# Substitutions in a nanobody against a bacterial HEPN domain-containing protein

Target, a bacterial HEPN domain-containing protein: MGRHRGRPRQTELRRAVSAAYYAIFHVLAACGANLLVGTTRAHRSQPAWRQTYRSLEHRQAKNQCNIRQVMNRFPADIQAFGEQFVAMQVRRHEADYDPLATFSRSTVQQWIDETEKVIDLFQKTQRLDRCAFAVFVLFKLRR

Starting nanobody, numbered sequentially along the chain: QVQLQESGGGLVQAGGSLRLSCAASGNTYDVNSMGWYRQAPGKEREFVAAITLWDKAEYADSVKGRFTISRDNAKNTVYLQMNSLKPEDTAVYYCASRFGSYWGQGTQVTVSS

A model of the two together, with the target as the first chain:
Amino acid sequence: MGRHRGRPRQTELRRAVSAAYYAIFHVLAACGANLLVGTTRAHRSQPAWRQTYRSLEHRQAKNQCNIRQVMNRFPADIQAFGEQFVAMQVRRHEADYDPLATFSRSTVQQWIDETEKVIDLFQKTQRLDRCAFAVFVLFKLRR
Amino acid sequence: QVQLQESGGGLVQAGGSLRLSCAASGNTYDVNSMGWYRQAPGKEREFVAAITLWDKAEYADSVKGRFTISRDNAKNTVYLQMNSLKPEDTAVYYCASRFGSYWGQGTQVTVSS
Repeated sequence: MGRHRGRPRQTELRRAVSAAYYAIFHVLAACGANLLVGTTRAHRSQPAWRQTYRSLEHRQAKNQCNIRQVMNRFPADIQAFGEQFVAMQVRRHEADYDPLATFSRSTVQQWIDETEKVIDLFQKTQRLDRCAFAVFVLFKLRR
Repeated sequence: QVQLQESGGGLVQAGGSLRLSCAASGNTYDVNSMGWYRQAPGKEREFVAAITLWDKAEYADSVKGRFTISRDNAKNTVYLQMNSLKPEDTAVYYCASRFGSYWGQGTQVTVSS
């Protein structure tokens, strides 16, 4: 009887997919909190920062990123960020809840690499554009 | 399991035009952002153009003003309209996901002087 209880390859791949999604989710939540409340602890309300950070909702952010008339006004790198956010949310849901889904290591690694590149490019965009995008995904624009 | 199929390549005289097409099949989220890369003999692949799901286009400096990328999301197809072609545009053109995770087989474009 083997004493090694290594994690199944699929379990590790599923966790990696979920982690990649939460990386992009965290980047967006922190972007919103930093730009709307402030970046330095000494010069910001910590409760307001935490509340802003926690206000990002998975479903709402996905829905906002699918609104073509608004998304097409952002720079291409922010649009790509929104695309990757939606794609990784769908992939994370499949990884978390579909027991019949299978994932290849090469595909998961490609998704991780894409997510890292999208995050890097997003953080290099103009601050005003990121702020407008963060407001758009944090708050419904109902008229 | 995305499949990308290019078409529209060929031989054209300098100053002429070609329109490339790339049909994508498979998981729709894997083909949200699409683009074109090219590789001339003995050179590395280089970025040409990319387009987001929402039609925001991005171009390499060497092709700006001459090439136009577009998409038809109902057909899962991306197009590259290449105008004012130059001999230095000669290459195999590859359809790819924006960051190069999925590639087509390539279509040859040859621009004669």

All structures and changes in binding described here are computed predictions, not measurements.

Trial 1. L53->Y, in the binder's CDR2, counts as a predicted loss against the starting design, which is the parent until a variant improves on it. The substitution exchanges a branched aliphatic side chain for a larger aromatic one. Neither design settles into a reliable position on the target, so contacts cannot explain the difference.

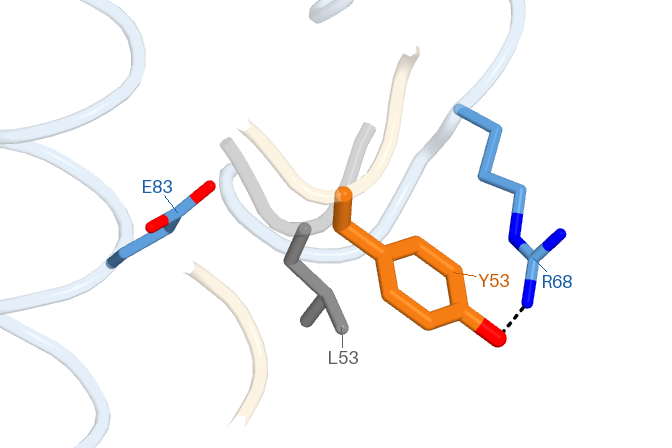
L53->Y near target R68 and E83, with the old side chain in gray, the new one in orange and target residues in blue. Dashes in these pictures mark polar contacts in a single prediction; the text follows the consensus of the predictions, so the two can differ.

Trial 2. The binder carrying F99->G in CDR3 is predicted to underperform the parent. Glycine removes a hydrophobic ring and frees the backbone, but the binding mode remains uncertain, and no particular lost contact can be blamed.

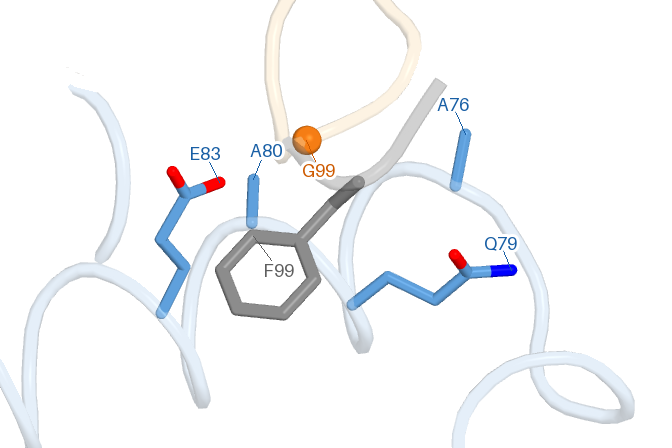
F99->G, with the parent overlaid on the variant, near target A76, Q79, A80 and E83.

Trial 3. R98->V, also in CDR3, is expected to weaken binding. A long, positive side chain becomes short and nonpolar. With neither form reliably placed, it is unclear whether charge or reach matters.

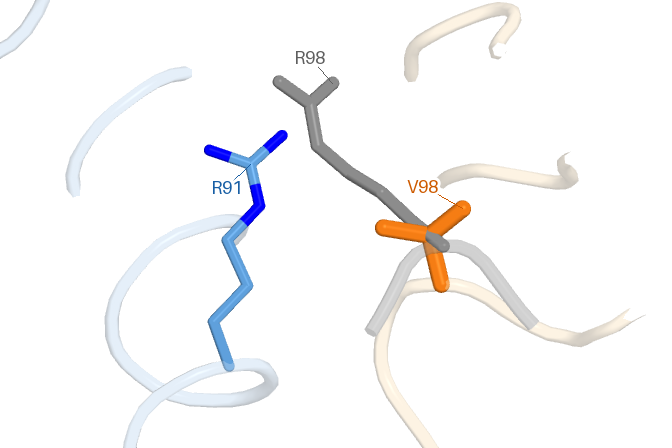
R98->V, with the parent overlaid on the variant, near target R91.

Trial 4. For F99->R, the prediction is an impairment. Again there is no dependable binding mode to inspect. Since both glycine and arginine fall short of phenylalanine, the position may prefer a hydrophobic ring.

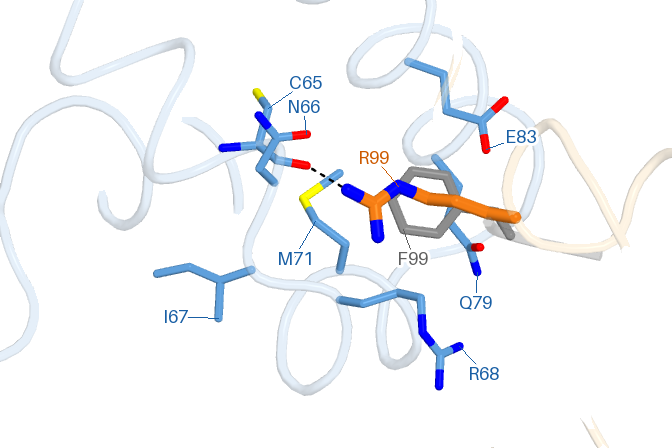
F99->R, with the parent overlaid on the variant, near target N66, R68, M71, Q79 and E83.

Trial 5. R98->K ranks as a loss in predicted binding. Lysine keeps the charge but lacks arginine's flat guanidinium group, with its several hydrogen-bond donors. Charge alone therefore seems insufficient here, although the placement is still too uncertain to show why.

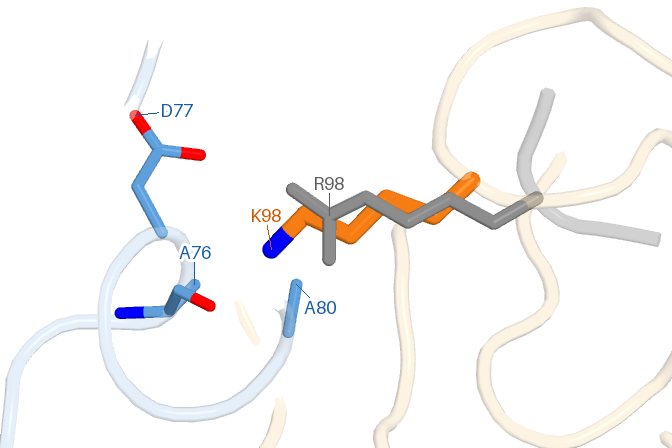
R98->K near target A76, D77 and A80.

Trial 6. With L53->D, the binder is modelled as binding less well than the parent. The short acidic side chain, like tyrosine before it, yields no well-defined complex, and the cause of the loss is unresolved.

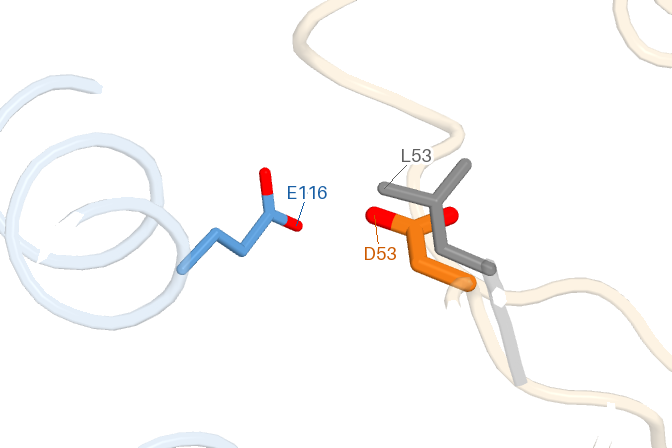
L53->D, with the parent overlaid on the variant, near target E116.

Trial 7. S97->R in CDR3 is predicted to strengthen binding, and this variant becomes the parent. The binder now takes up a well-defined position, in which R97 lies against target Q110 and forms a salt bridge with target E114. Arginine reaches an acidic group that is probably too distant for serine, which may help to settle the loop on this helix.

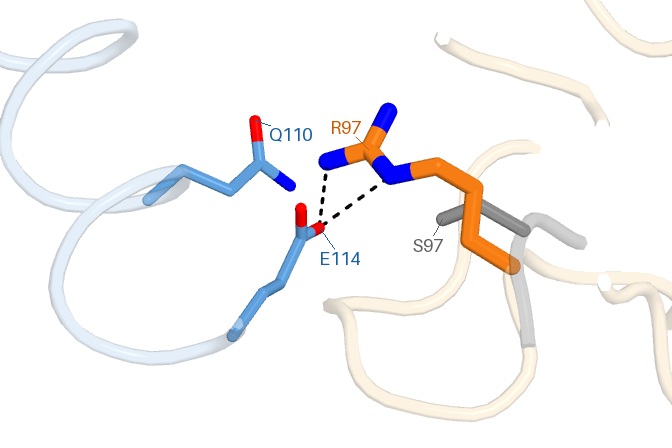
S97->R with target Q110 and E114.

Trial 8. T52->N in CDR2 brings a large predicted impairment. In the parent, T52 rests against target A76 and Q79 and hydrogen-bonds to Q79, whereas the variant has no reliable placement. Asparagine can also form hydrogen bonds, so the site probably depends on threonine's compact, branched shape and the position of its hydroxyl.

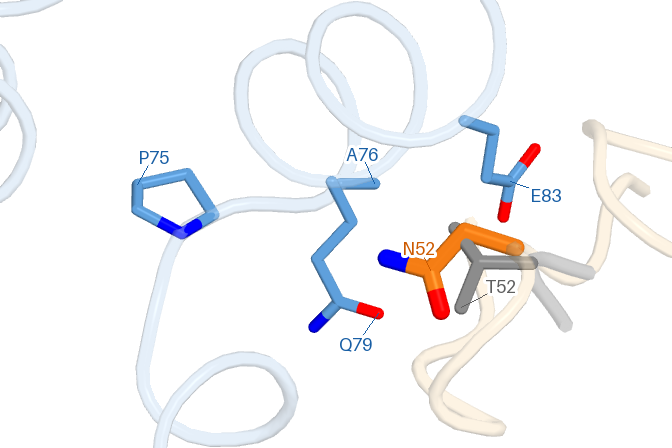
T52->N, with the variant overlaid on the parent, near target P75, A76, Q79 and E83.

Trial 9. Y29->R in CDR1 is a predicted loss. The tyrosine covers target A87 and V90, and arginine gives up this nonpolar contact for a salt bridge with target E94. Elsewhere, binder E58 is no longer close to the like charge of target D77. Both electrostatic changes look favorable, yet they apparently fail to repay the lost packing.

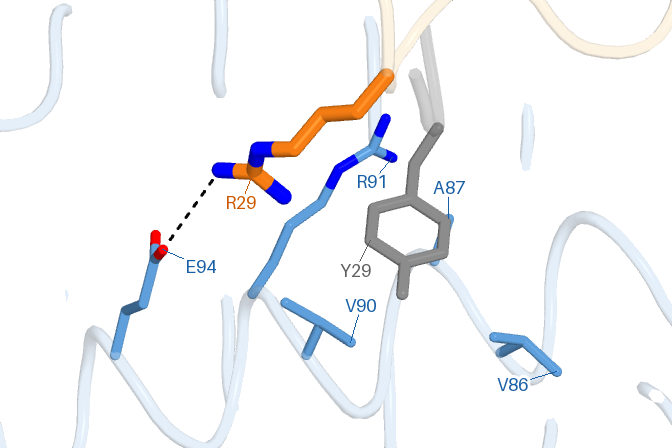
Y29->R with target V86, A87, V90, R91 and E94.

Trial 10. The binder carrying L53->K is predicted to outperform the parent by a wide margin, and replaces it. Lysine preserves leucine's packing and backbone hydrogen bond with target E83 and adds a hydrogen bond to target N66. Next door, binder W54 gains contact with N66 and loses it with target N72. A flexible chain with a positive tip plausibly suits this polar, partly acidic site better than leucine, tyrosine or aspartate, though the last two were tried in an earlier parent.

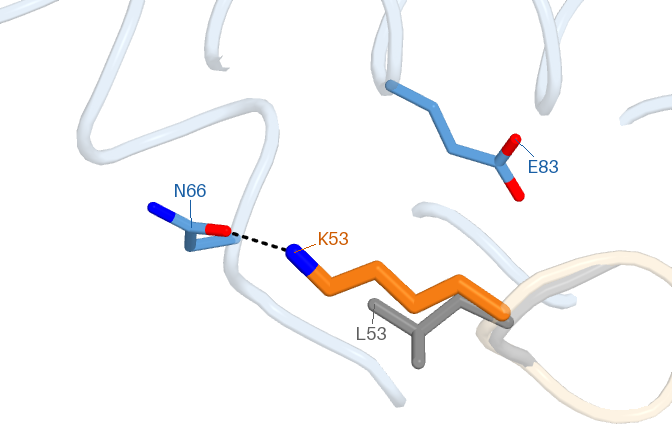
L53->K with target N66 and E83.

Trial 11. Together, V31->I in CDR1 and K56->G in CDR2 are expected to improve binding, and both pass into the new parent. Position 31 makes no consistent target contact in either form. K56 lies against target P75, A76 and Q79, whereas G56 offers a backbone hydrogen bond to Q79. Binder Y29 and K53 gain backbone hydrogen bonds to target R91 and R68, respectively, and binder T52 shifts from target A76 to A80. Binder N32 loses a hydrogen bond to the target's E83 backbone, and binder F99 leaves A80. Glycine may let CDR2 seat differently, but neither substitution is tested alone, so the gain belongs to the pair.

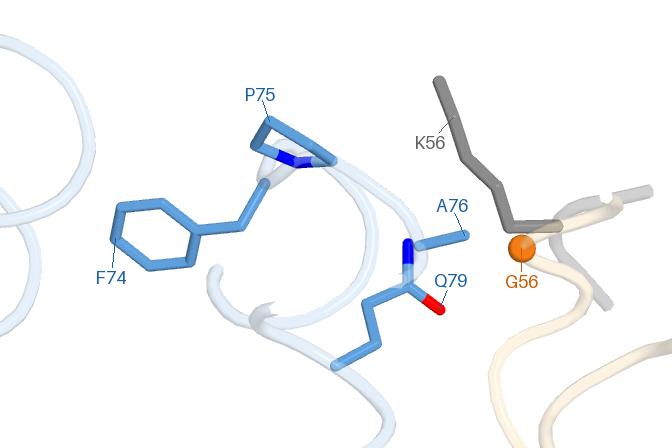
K56->G with target F74, P75, A76 and Q79.

Trial 12. For D55->T in CDR2, the prediction is a severe impairment. D55 forms a salt bridge with target R68, which neutral threonine cannot reproduce, and the variant no longer has a dependable position. This charge pair probably helps to hold the loop in place.

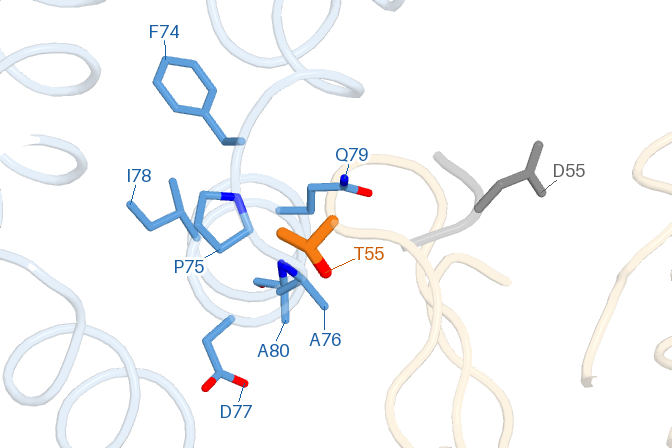
D55->T, with the variant overlaid on the parent, near target P75, A76, D77, Q79 and A80.

Trial 13. Y29->S combined with F99->Y is a heavy predicted loss. In the parent, Y29 covers target A87 and V90 and makes a backbone hydrogen bond with R91, while F99 nestles among target E114, K117, V118 and L121. The variant cannot be placed reliably. Serine removes a ring from one patch and tyrosine brings a hydroxyl to the other; either or both could be responsible.

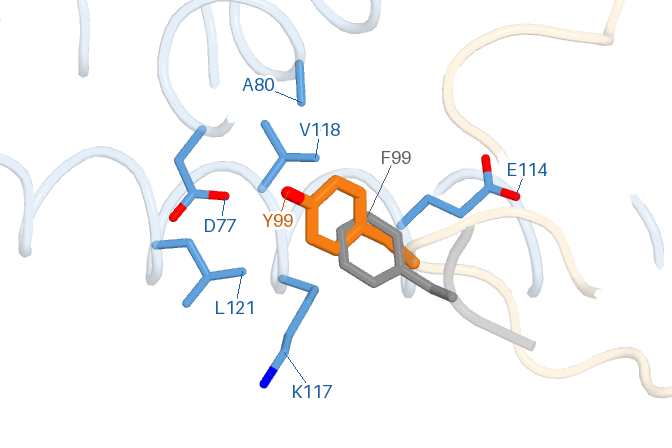
F99->Y with target D77, A80, E114, K117, V118 and L121.

Trial 14. With S33->D in CDR1, the binder is predicted to fall far behind the parent. S33 hydrogen-bonds to target E83 through both its side chain and its backbone, and the variant loses a defined binding mode. The likely reason is that aspartate replaces a hydrogen-bond donor with a negative charge beside the target's carboxylate.

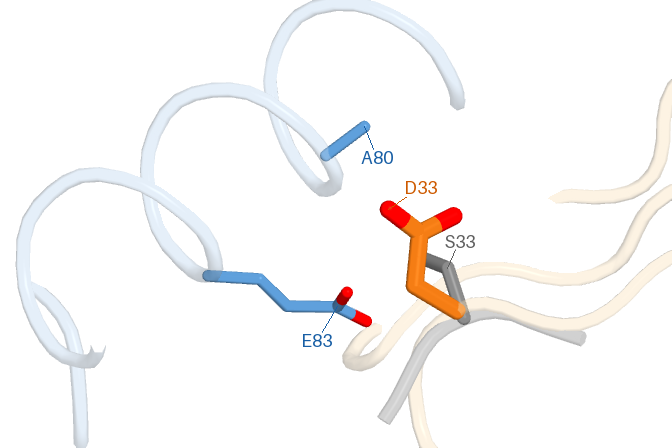
S33->D, with the variant overlaid on the parent, near target A80 and E83.

Trial 15. Y29->V is expected to weaken binding greatly. Valine still touches target A87 but loses V90 and the backbone hydrogen bond to R91, and binder R98 loses contact with target A80. Hydrophobicity alone is apparently not enough. Taken with the arginine result, this suggests that the patch needs a broad side chain that spans both A87 and V90.

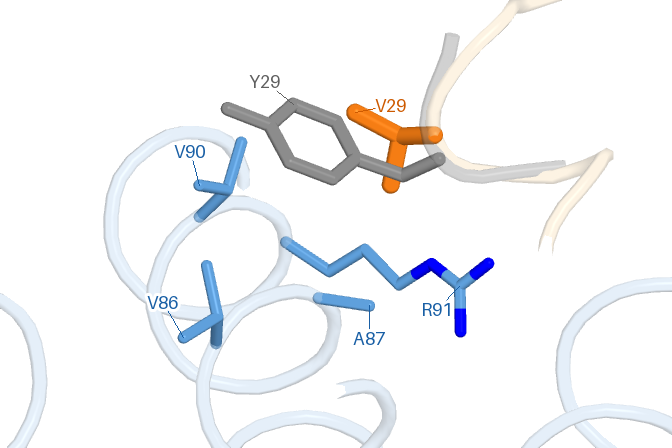
Y29->V with target V86, A87, V90 and R91.

Trial 16. For Y29->P with Y102->R in CDR3, the computed result is a large impairment. P29 keeps none of tyrosine's contacts, and R102 only grazes target S106, whereas Y102 rests on target Q110. Binder F99 gains a backbone hydrogen bond to target K117, but in CDR2, T52, K53 and W54 lose their respective contacts with target A80, R68 and N72. Two aromatic contacts disappear at once, so their costs cannot be separated.

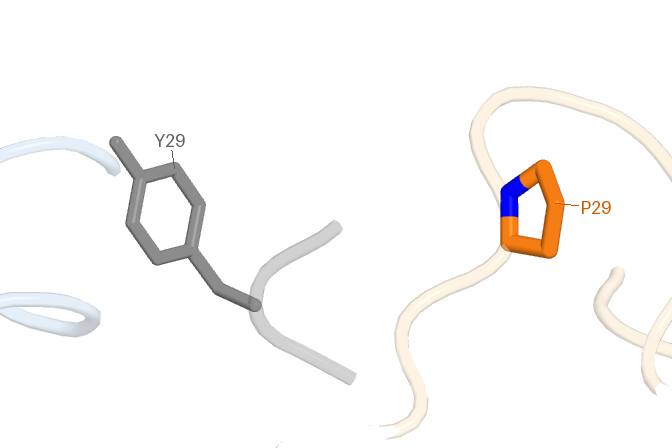
Y29->P, with the parent overlaid on the variant and no target residue near enough to draw.

Trial 17. R97->T is roughly neutral for predicted binding, and the parent is retained. Threonine makes no lasting target contact, giving up the salt bridge with target E114 but also relieving the approach to the positive target R91. Binder Y102 gains a hydrogen bond to target Q110, while binder Y29 and S33 lose their backbone hydrogen bonds to R91 and E83. These changes may cancel. The salt bridge thus seems dispensable in this parent and may not fully explain arginine's earlier advantage over serine.

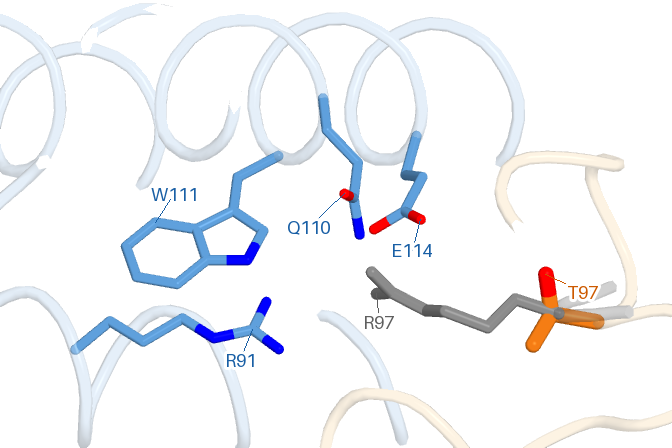
R97->T with target R91, Q110, W111 and E114.

Trial 18. The binder carrying Y102->D is predicted to bind far less well than the parent. Aspartate fails to keep the ring's contact with target Q110. Binder S101 also loses its packing against Q110, and binder R98 leaves target A80, although binder N32 regains its hydrogen bond to the E83 backbone. The ring probably supports the fit of CDR3 more widely, which a short, charged side chain cannot do.

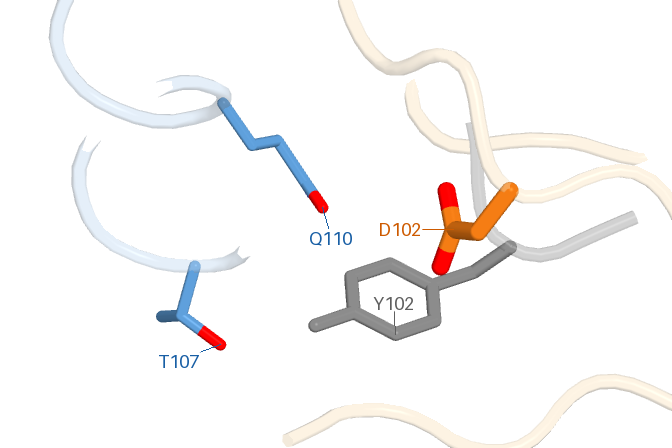
Y102->D with target T107 and Q110.

The best design overall is the parent from trial 11, which carries V31->I, L53->K, K56->G and S97->R. It has a well-defined modelled interface and is predicted to bind far better than the starting nanobody.

Final sequence: QVQLQESGGGLVQAGGSLRLSCAASGNTYDINSMGWYRQAPGKEREFVAAITKWDGAEYADSVKGRFTISRDNAKNTVYLQMNSLKPEDTAVYYCARRFGSYWGQGTQVTVSS

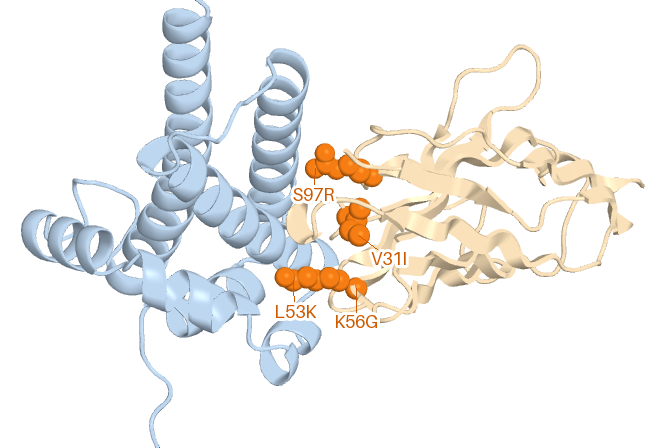
The final complex, with the target in pale blue, the binder in pale orange and the side chains that differ from the start as orange spheres.

On this helical face of the target, the predictions favor a polar center flanked by aromatic contacts. At the center, target E83 takes hydrogen bonds from the binder's small S33 and from the backbone of K53, while target Q79 pairs with the binder's compact T52 and the backbone of G56. Lysine is the best residue tried at 53, although its hydrogen bond to target N66 does not persist in the final model. Around this center, binder Y29 spans target A87 and V90, W54 lies across N66, R68, M71 and N72, F99 sits against V118 and L121, and Y102 covers Q110.

The modelled salt bridges join binder D55 to target R68, R98 to D77, D30 to R91 and R97 to E114. The predictions favor keeping the acid at 55 and arginine at 98, whereas 97 also tolerates threonine, and 30 is untested. They disfavor an acid at 33 or 53, asparagine at 52, and small or charged replacements for the rings at 29, 99 and 102, even when, as at 29, the exchange buys a new salt bridge.